A site made largely of loops and short strands poses a mixed chemical problem: a binder must satisfy backbone groups, cover small nonpolar patches and accommodate charges of both signs. Such was the site on this target, a bacterial ferrous iron transporter FeoA-like domain-containing protein, and the binder was an antibody Fv. None of the designs was made or assayed, so all structures and binding effects are computed predictions.

Target sequence: MSRLATGEHATILSFGGGRAVQNRLASLGFTPGVHVDMAQNYGFGPLIVTVRGTRVALGRGEAAQIMVRPRAE

Starting Fv, numbered sequentially along each chain: VH: QVQLVQSGAEVKKPGASVKVSCKASGYTFTEFPIHWVRQAPGQGLEWMGRIAPIDGRTKYAPRLQDRVTMTRDTSTSTVYMELSSLRSEDTAVYYCARNTYPSIMAYWGQGTTVTVSS VL: DVVMTQSPLSLPVTLGQPASISCKSSQSLVDDEGNNKLHWFQQRPGQSPRRLIYKASNRDSGVPDRFSGSGSGTDFTLKISRVEAEDVGVYYCMQSIEDTKTFGQGTRLEIK

Backbone model:
């Protein structure tokens, strides 16, 4: 996820990291099969992702644990 | 102000290569993909490919995939398009274009004329 | 590749009259979120292309309201309600539903 450019879309495939990371991300709405929209990614600092209609701020470490299938724009 | 400023016109012989630059300013360079589009004289627009400067990921038009290479230099906020094994049909104006958040190819460079002649 | 077909290819129009340009795609341009991945560009003589309309019907900032886009799926239309002299140029549709982007052949708008 951390490499999606602003305006790109993707579908969540899986998670890296341990169960605690997976449970936290799932509680924020990041579950396999869900569409995500990268609202802001400068390439550094926090990301802003739209998931299930809600904007969620992620750290880059968290975003790197979310595996996605991107759709190129 | 978002600007895309391209390198100057080029004249090449068949079989040579050309490398066109597109310098971005007025925004965070790594945030948005940049596309390359060309237009032969009197003809329509042809998409060549795009690069995501965040990590250098590329997608190329299948017809050009064997001859085109797109790169970026984050230290100079510049993308490059290199086309090899030039032919007379590669004579065109070459444009770079940047996405916006709502959608694709919103900001365009001024164009770079490349002439391939024997 | 998605084939984009524009009609007409040449469009002479009297100043102040409406103009309509058709764009048809070889497959649906609707994505999983219901967006029509179809965009319209204007190229005035000697200038770079300019995006007018994105996602079928969204007019870009600074584009006069006499321009409008409509349609969905495979059939799309760009309309100019009252053609002005500055509207002379070539109009292109483009699809972004697939990774490989493709343009229509262009419609040349000229004043009679």
């Amino acid at each position: 996820m951390s490499r999606l450019a602003t305006g790109e879309h993707a579908t969540i495939l899986s998670f890296g990291g341990g169960r605690a990371v997976q449970n936290r991300l799932a509680s924020l709405g990041f579950t396999p099969g869900v569409h995500v929209d990268m609202a802001q990614n400068y390439g550094f600092g926090p990301l802003i992702v739209t998931v299930r209609g809600t904007r969620v701020a992620l750290g880059r470490g968290e975003a790197a644990q979310i595996m996605v299938r991107p759709r190129a724009e | 102000q978002v600007q895309l400023v391209q390198s100057g016109a080029e004249v090449k012989k068949p079989g040579a290569s050309v490398k066109v630059s597109c310098k971005a300013s007025g925004y965070t360079f790594t945030e948005f993909p940049i596309h390359w589009v060309r237009q032969a004289p009197g003809q329509g627009l042809e998409w060549m490919g795009r690069i995501a400067p965040i990590d250098g990921r590329t997608k190329y038009a299948p017809r050009l995939q064997d001859r085109v290479t797109m790169t970026r230099d984050t230290s100079t906020s510049t993308v490059y398009m290199e086309l090899s094994s030039l032919r007379s049909e590669d004579t065109a104006v070459y444009y770079c274009a940047r996405n916006t958040y709502p959608s694709i190819m919103a900001y365009w460079g001024q164009g770079t004329t490349v002439t391939v002649s024997s | 590749d998605v084939v984009m077909t524009q009609s007409p290819l040449s469009l002479p129009v009297t100043l102040g009259q409406p103009a309509s340009i058709s764009c048809k795609s070889s497959q649906s341009l609707v994505d999983d979120e219901g967006n029509n991945k179809l965009h319209w560009f204007q190229q005035r003589p000697g200038q770079s292309p300019r995006r007018l309309i994105y996602k079928a019907s969204n007019r870009d900032s600074g584009v006069p309201d006499r321009f409008s886009g409509s349609g969905s799926g495979t059939d799309f239309t760009l309309k100019i309600s009252r053609v002005e002299a500055e509207d002379v140029g070539v109009y292109y549709c483009m699809q972004s539903i697939e990774d490989t982007k493709t343009f229509g052949q262009g419609t040349r708008l000229e004043i009679k």

Each mutant was built on and compared with the reference, the best design up to that point.

The first mutant combined heavy-chain D55R and R57Q in CDR-H2. Asp55 had rested against target Arg3, while Arg57 hydrogen-bonded to that residue's backbone and formed a salt bridge with target Glu8. As long as both mutations were included, the binder was predicted to fall far short of the reference. No reliable complex emerged, but moving a positive charge toward target Arg3 while depriving Glu8 of a partner was a plausible cause.

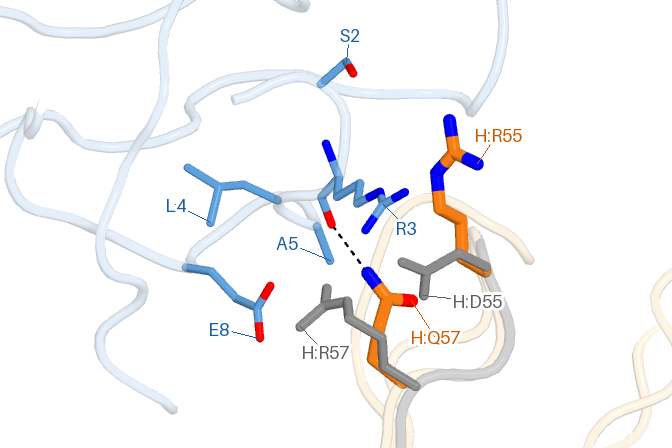
Heavy-chain D55R and R57Q are shown near target Arg3 and Glu8, with old side chains gray, new ones orange and target residues blue. These views use one predicted model apiece and draw its polar contacts as dashes; the text follows the consensus of the predictions, so the two can differ.

Heavy-chain T30G was paired with light-chain D99P. Thr30 had hydrogen-bonded to the backbone of target Tyr42, and Asp99 had touched target Ala72. The pair left the predicted hold on the target far looser than that of the reference. The binder could not be placed with certainty; either glycine's flexibility or proline's rigidity may have disturbed a loop.

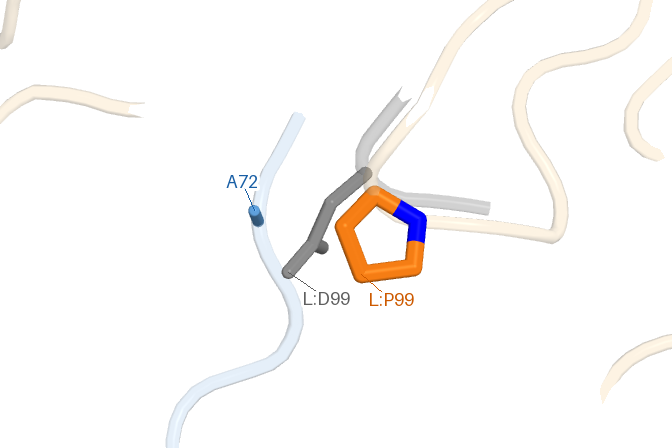
Light-chain D99P is shown beside target Ala72.

Light-chain E33R reversed a CDR-L1 charge that had only grazed target His9, His35 and Arg71. The computed verdict was no appreciable difference. Arginine lay against target His35 and formed a salt bridge with Asp37, but exposed ion pairs often do little more than repay the cost of displacing water. The reference was unchanged.

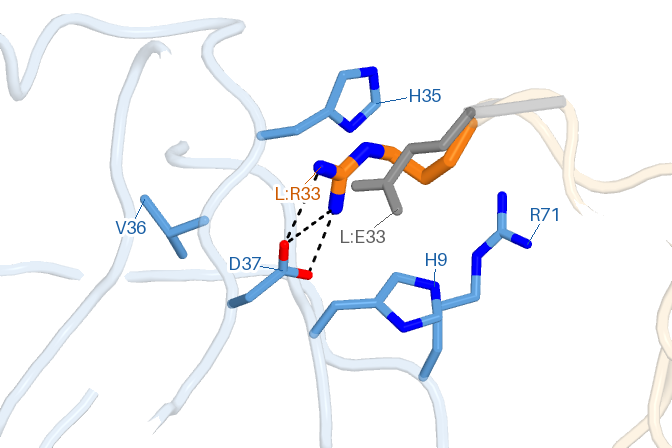
Light-chain E33R is shown with target His9, His35, Asp37 and Arg71.

Heavy-chain R50F and light-chain D32L made two charged positions nonpolar. Arg50 had paired with target Glu8 and touched Ala72; Asp32 had paired with target Arg71 and hydrogen-bonded to His35. Versus the reference, the mutant was predicted to bind about equally well, and it was not kept. The new side chains still met target Ala72 and His35. New hydrogen bonds from light-chain Ser96 and Ile97 to the target's C-terminal tail perhaps offset the lost polar contacts.

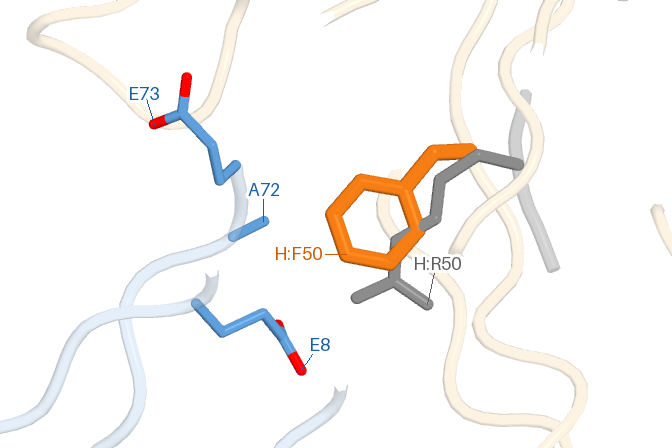
Heavy-chain R50F is shown with target Glu8, Ala72 and Glu73.

Heavy-chain E31Q came with heavy-chain G56D. Glu31 had hydrogen-bonded to target Thr6 and leaned on Tyr42, whereas Gly56 had no lasting contact. Carrying both, the binder was expected to attach less firmly. Gln31 preserved the old interactions and Asp56 found no steady partner, so the local contacts did not explain the loss.

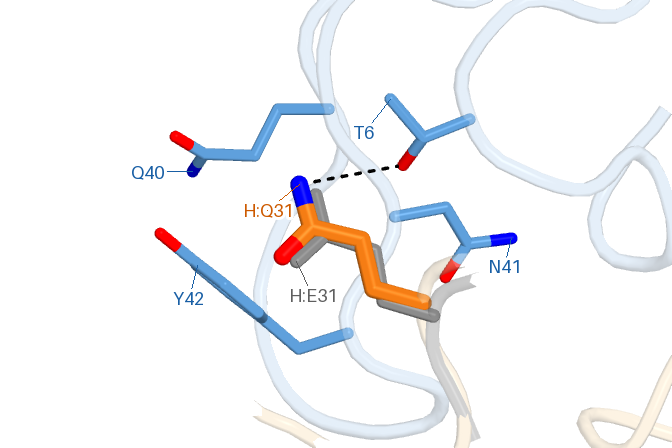
Heavy-chain E31Q is shown with target Thr6 and Tyr42.

Heavy-chain I54M and Y101N altered CDR-H2 and CDR-H3. Ile54 had contacted target Arg3 and Gly43; Tyr101 had covered target Thr6, Gly7 and Ala39 and hydrogen-bonded to Asp37. With both included, the binder was predicted to outbind the reference, and it took that role. Met54 additionally reached target Asn41, while Asn101 stayed against Thr6 and Gly7 and hydrogen-bonded to the backbone of Ala39. Methionine's longer reach or asparagine's new bond could have helped, but this mutant did not separate them.

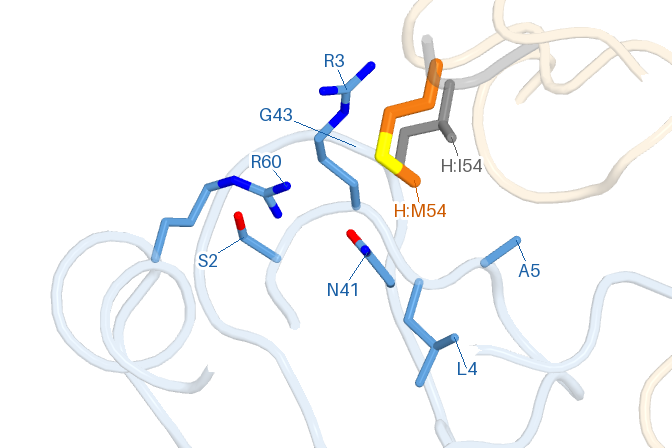
Heavy-chain I54M is shown with target Arg3, Asn41 and Gly43.

Heavy-chain P33A trimmed a CDR-H1 residue that had sat against target Ala5. It left the modelled hold looser than that of the reference. Alanine scarcely reached target Ala5 or Glu73, suggesting that it was too small to fill the space.

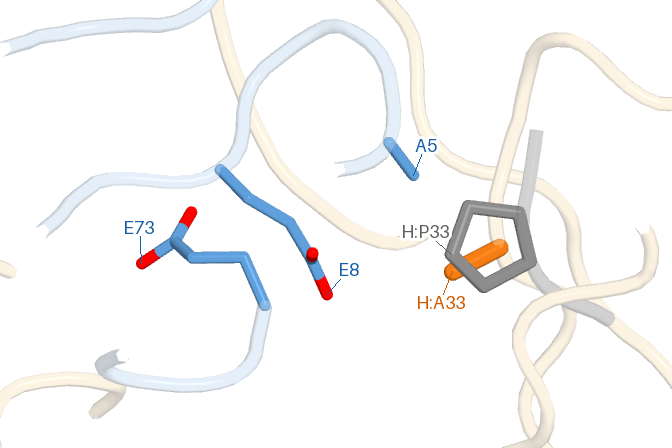
Heavy-chain P33A is shown with target Ala5, Glu8 and Glu73.

Heavy-chain P33L enlarged the same neighbor of target Ala5. The prediction was better binding, and this mutant became the reference. Leucine contacted both Ala5 and Glu8 of the target, and heavy-chain Arg57 recovered a salt bridge to Glu8 that had lapsed with I54M and Y101N. Set beside alanine, the result suggested that added nonpolar bulk improved the fit.

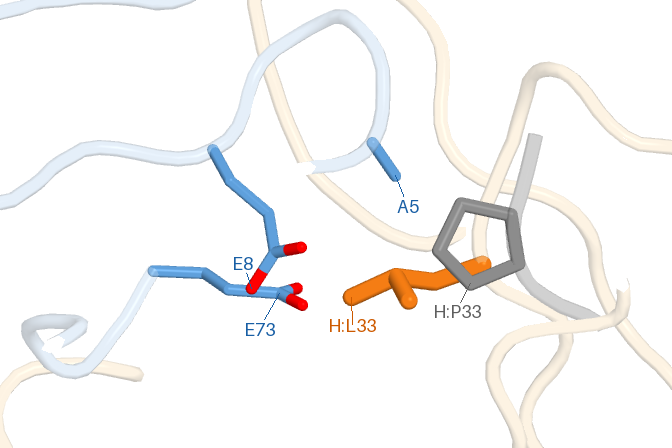
Heavy-chain P33L is shown with target Ala5, Glu8 and Glu73.

Light-chain D32T replaced an aspartate resting on target His35. Versus the reference, it bound about equally well in the model and was not retained. Threonine only brushed target His35 and Arg71, but light-chain Glu33 now lay against His35 and may have compensated.

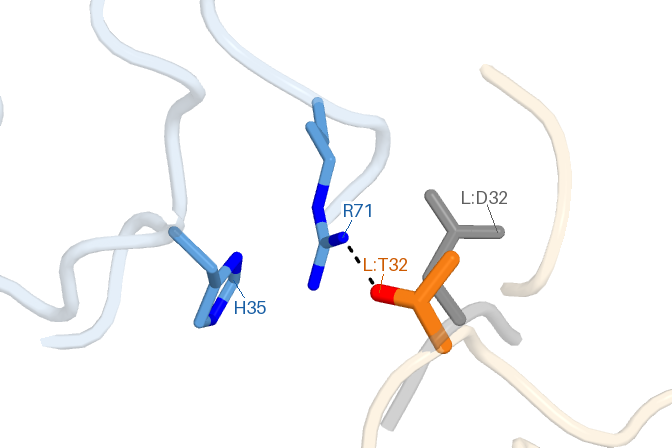
Light-chain D32T is shown with target His35 and Arg71.

Heavy-chain N101Y restored tyrosine where asparagine had touched target Thr6 and bonded to the backbone of Ala39. Carrying it, the binder was expected to attach with similar firmness, so Asn101 stayed. Tyrosine covered target Thr6 and Ala39, apparently an even trade of a hydrogen bond for packing. This pointed to I54M as the likelier source of the earlier gain, although the background had since changed.

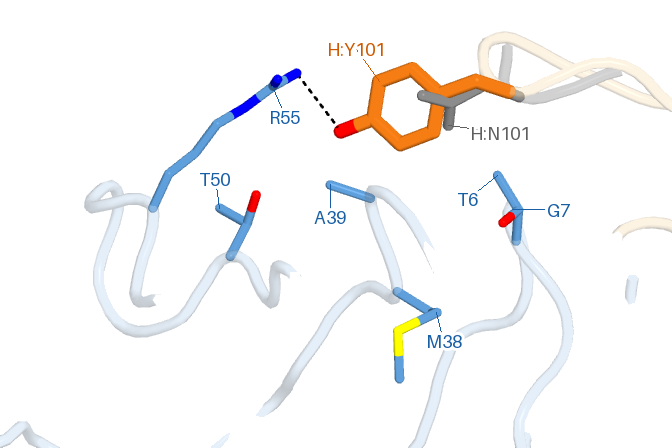
Heavy-chain N101Y is shown with target Thr6, Gly7 and Ala39.

Heavy-chain S103G was combined with light-chain E33R. Ser103, in CDR-H3, had no persistent target contact, and Glu33 by now lay near the like charge of target Asp37. As long as both were present, the binder was predicted to outbind the reference, which it replaced. Arg33 again met target His35 and paired with Asp37, and light-chain Ser96 gained a hydrogen bond to the backbone of target Glu73. Turning repulsion into attraction may have helped. Yet E33R alone had been neutral earlier, so the new background or an indirect effect of Gly103, still without steady contact, probably mattered.

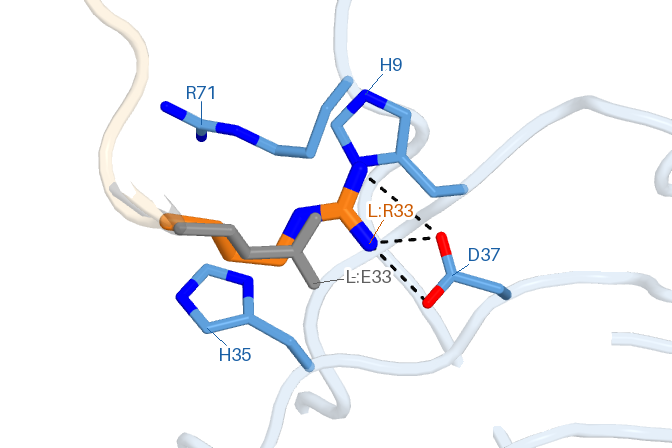
Light-chain E33R is shown with target His35 and Asp37.

Heavy-chain F32L removed a CDR-H1 aromatic ring lying against target Thr6. It left the predicted hold looser than that of the reference. Leucine still touched Thr6, so the contacts gave no clear reason; the broader ring may have supported the loop better.

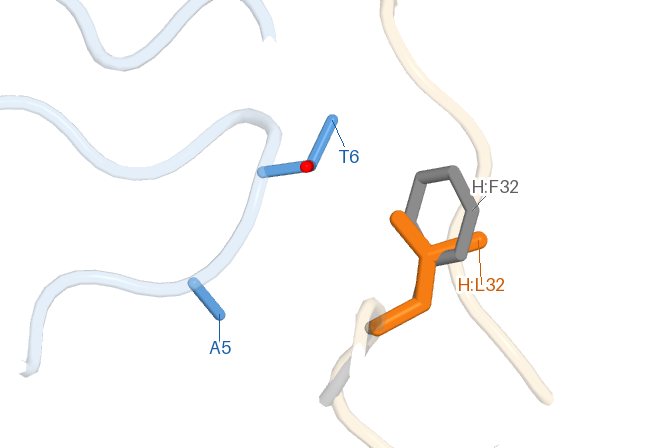
Heavy-chain F32L is shown with target Ala5 and Thr6.

Heavy-chain T30W and L33H changed the threonine bonded to the backbone of target Tyr42 and the leucine covering target Ala5 and Glu8. The computed verdict was far worse binding. Those contacts survived, and His33 added a hydrogen bond to the backbone of target Glu73, but heavy-chain Thr28 lost target Phe44 and the light-chain bonds to the target's tail rearranged. Tryptophan's bulk or partial burial of the polar histidine could have been responsible.

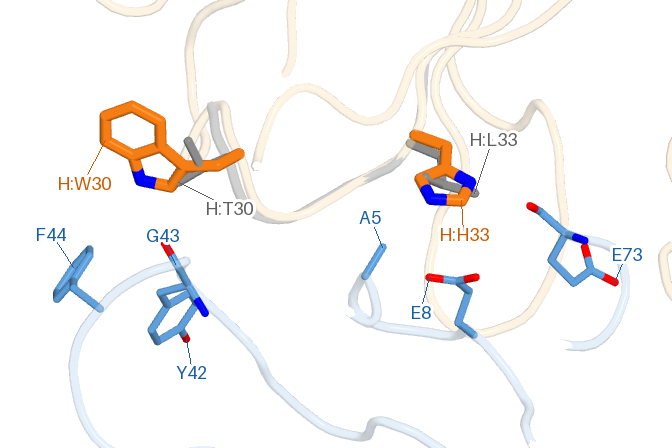
Heavy-chain T30W and L33H are shown with target Ala5, Glu8, Tyr42, Phe44 and Glu73.

Light-chain R33M took the charge from the residue touching target His35 and paired with Asp37. Versus the reference, it was predicted to bind worse. Methionine kept the His35 contact but lost the salt bridge, and some other light-chain hydrogen bonds disappeared. In this background, the positive charge seemed to supply something that a long neutral side chain could not.

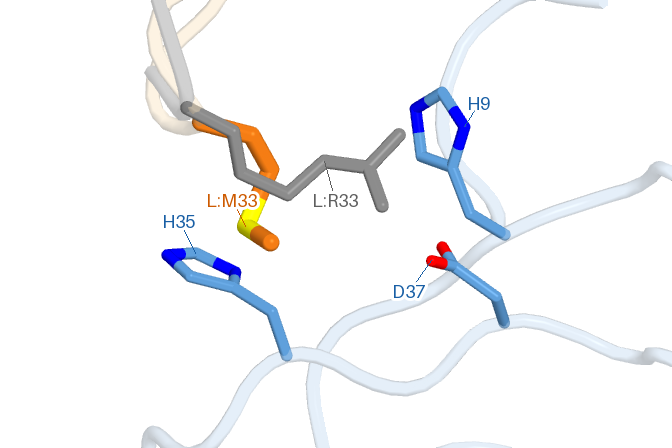
Light-chain R33M is shown with target His9, His35 and Asp37.

Heavy-chain M54L and N101L replaced the methionine spanning target Arg3, Asn41 and Gly43 and the asparagine bonded to the backbone of target Ala39. Carrying both leucines, the binder was expected to attach less firmly than the reference. Leu54 no longer reached target Asn41, and Leu101 touched target Thr6 and Ala39 without the hydrogen bond. Either loss could have contributed, though the tolerance of tyrosine at position 101 made the missing bond the less persuasive explanation.

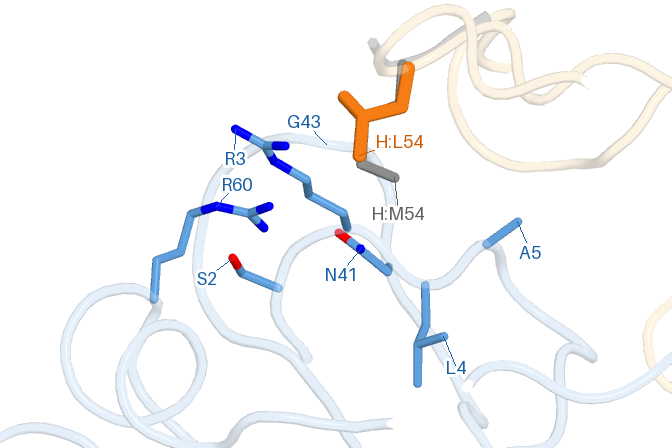
Heavy-chain M54L is shown with target Arg3, Asn41 and Gly43.

The best design overall carried heavy-chain P33L, I54M, Y101N and S103G with light-chain E33R. It was predicted to bind far better than the starting Fv, and its interface was modelled with confidence.

Final Fv: VH: QVQLVQSGAEVKKPGASVKVSCKASGYTFTEFLIHWVRQAPGQGLEWMGRIAPMDGRTKYAPRLQDRVTMTRDTSTSTVYMELSSLRSEDTAVYYCARNTNPGIMAYWGQGTTVTVSS VL: DVVMTQSPLSLPVTLGQPASISCKSSQSLVDDRGNNKLHWFQQRPGQSPRRLIYKASNRDSGVPDRFSGSGSGTDFTLKISRVEAEDVGVYYCMQSIEDTKTFGQGTRLEIK

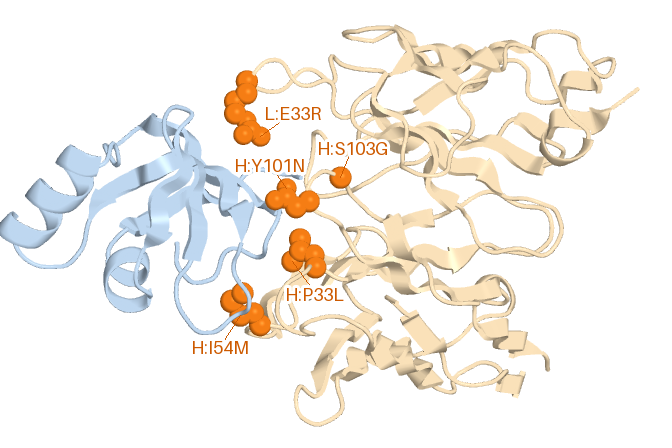
The whole final complex is shown with the target pale blue, the binder pale orange and the side chains that differ from the start as orange spheres.

The predictions favored a binder whose heavy-chain loops fitted closely over target Arg3 to Glu8 and Asn41 to Phe44. On the heavy chain, that meant leucine at 33 against target Ala5 and Glu8, phenylalanine at 32 over Thr6, and probably a long, flexible methionine at 54 reaching Asn41. Heavy-chain Thr30 and Glu31 supplied hydrogen bonds, while Asp55 and Arg57 complemented the charges of target Arg3 and Glu8. In the final background, light-chain position 33 favored arginine opposite target Asp37.

Heavy-chain 101 accepted asparagine or tyrosine, and light-chain 32 tolerated losing its charge. The predictions argued against shrinking heavy-chain 33, exchanging the ring at heavy-chain 32 for leucine, or neutralizing light-chain Arg33. The largest predicted losses came from double mutants that disrupted the CDR-H2 charges or replaced heavy-chain Thr30 alongside light-chain D99P or heavy-chain L33H, although no single mutation in those pairs could be assigned the blame.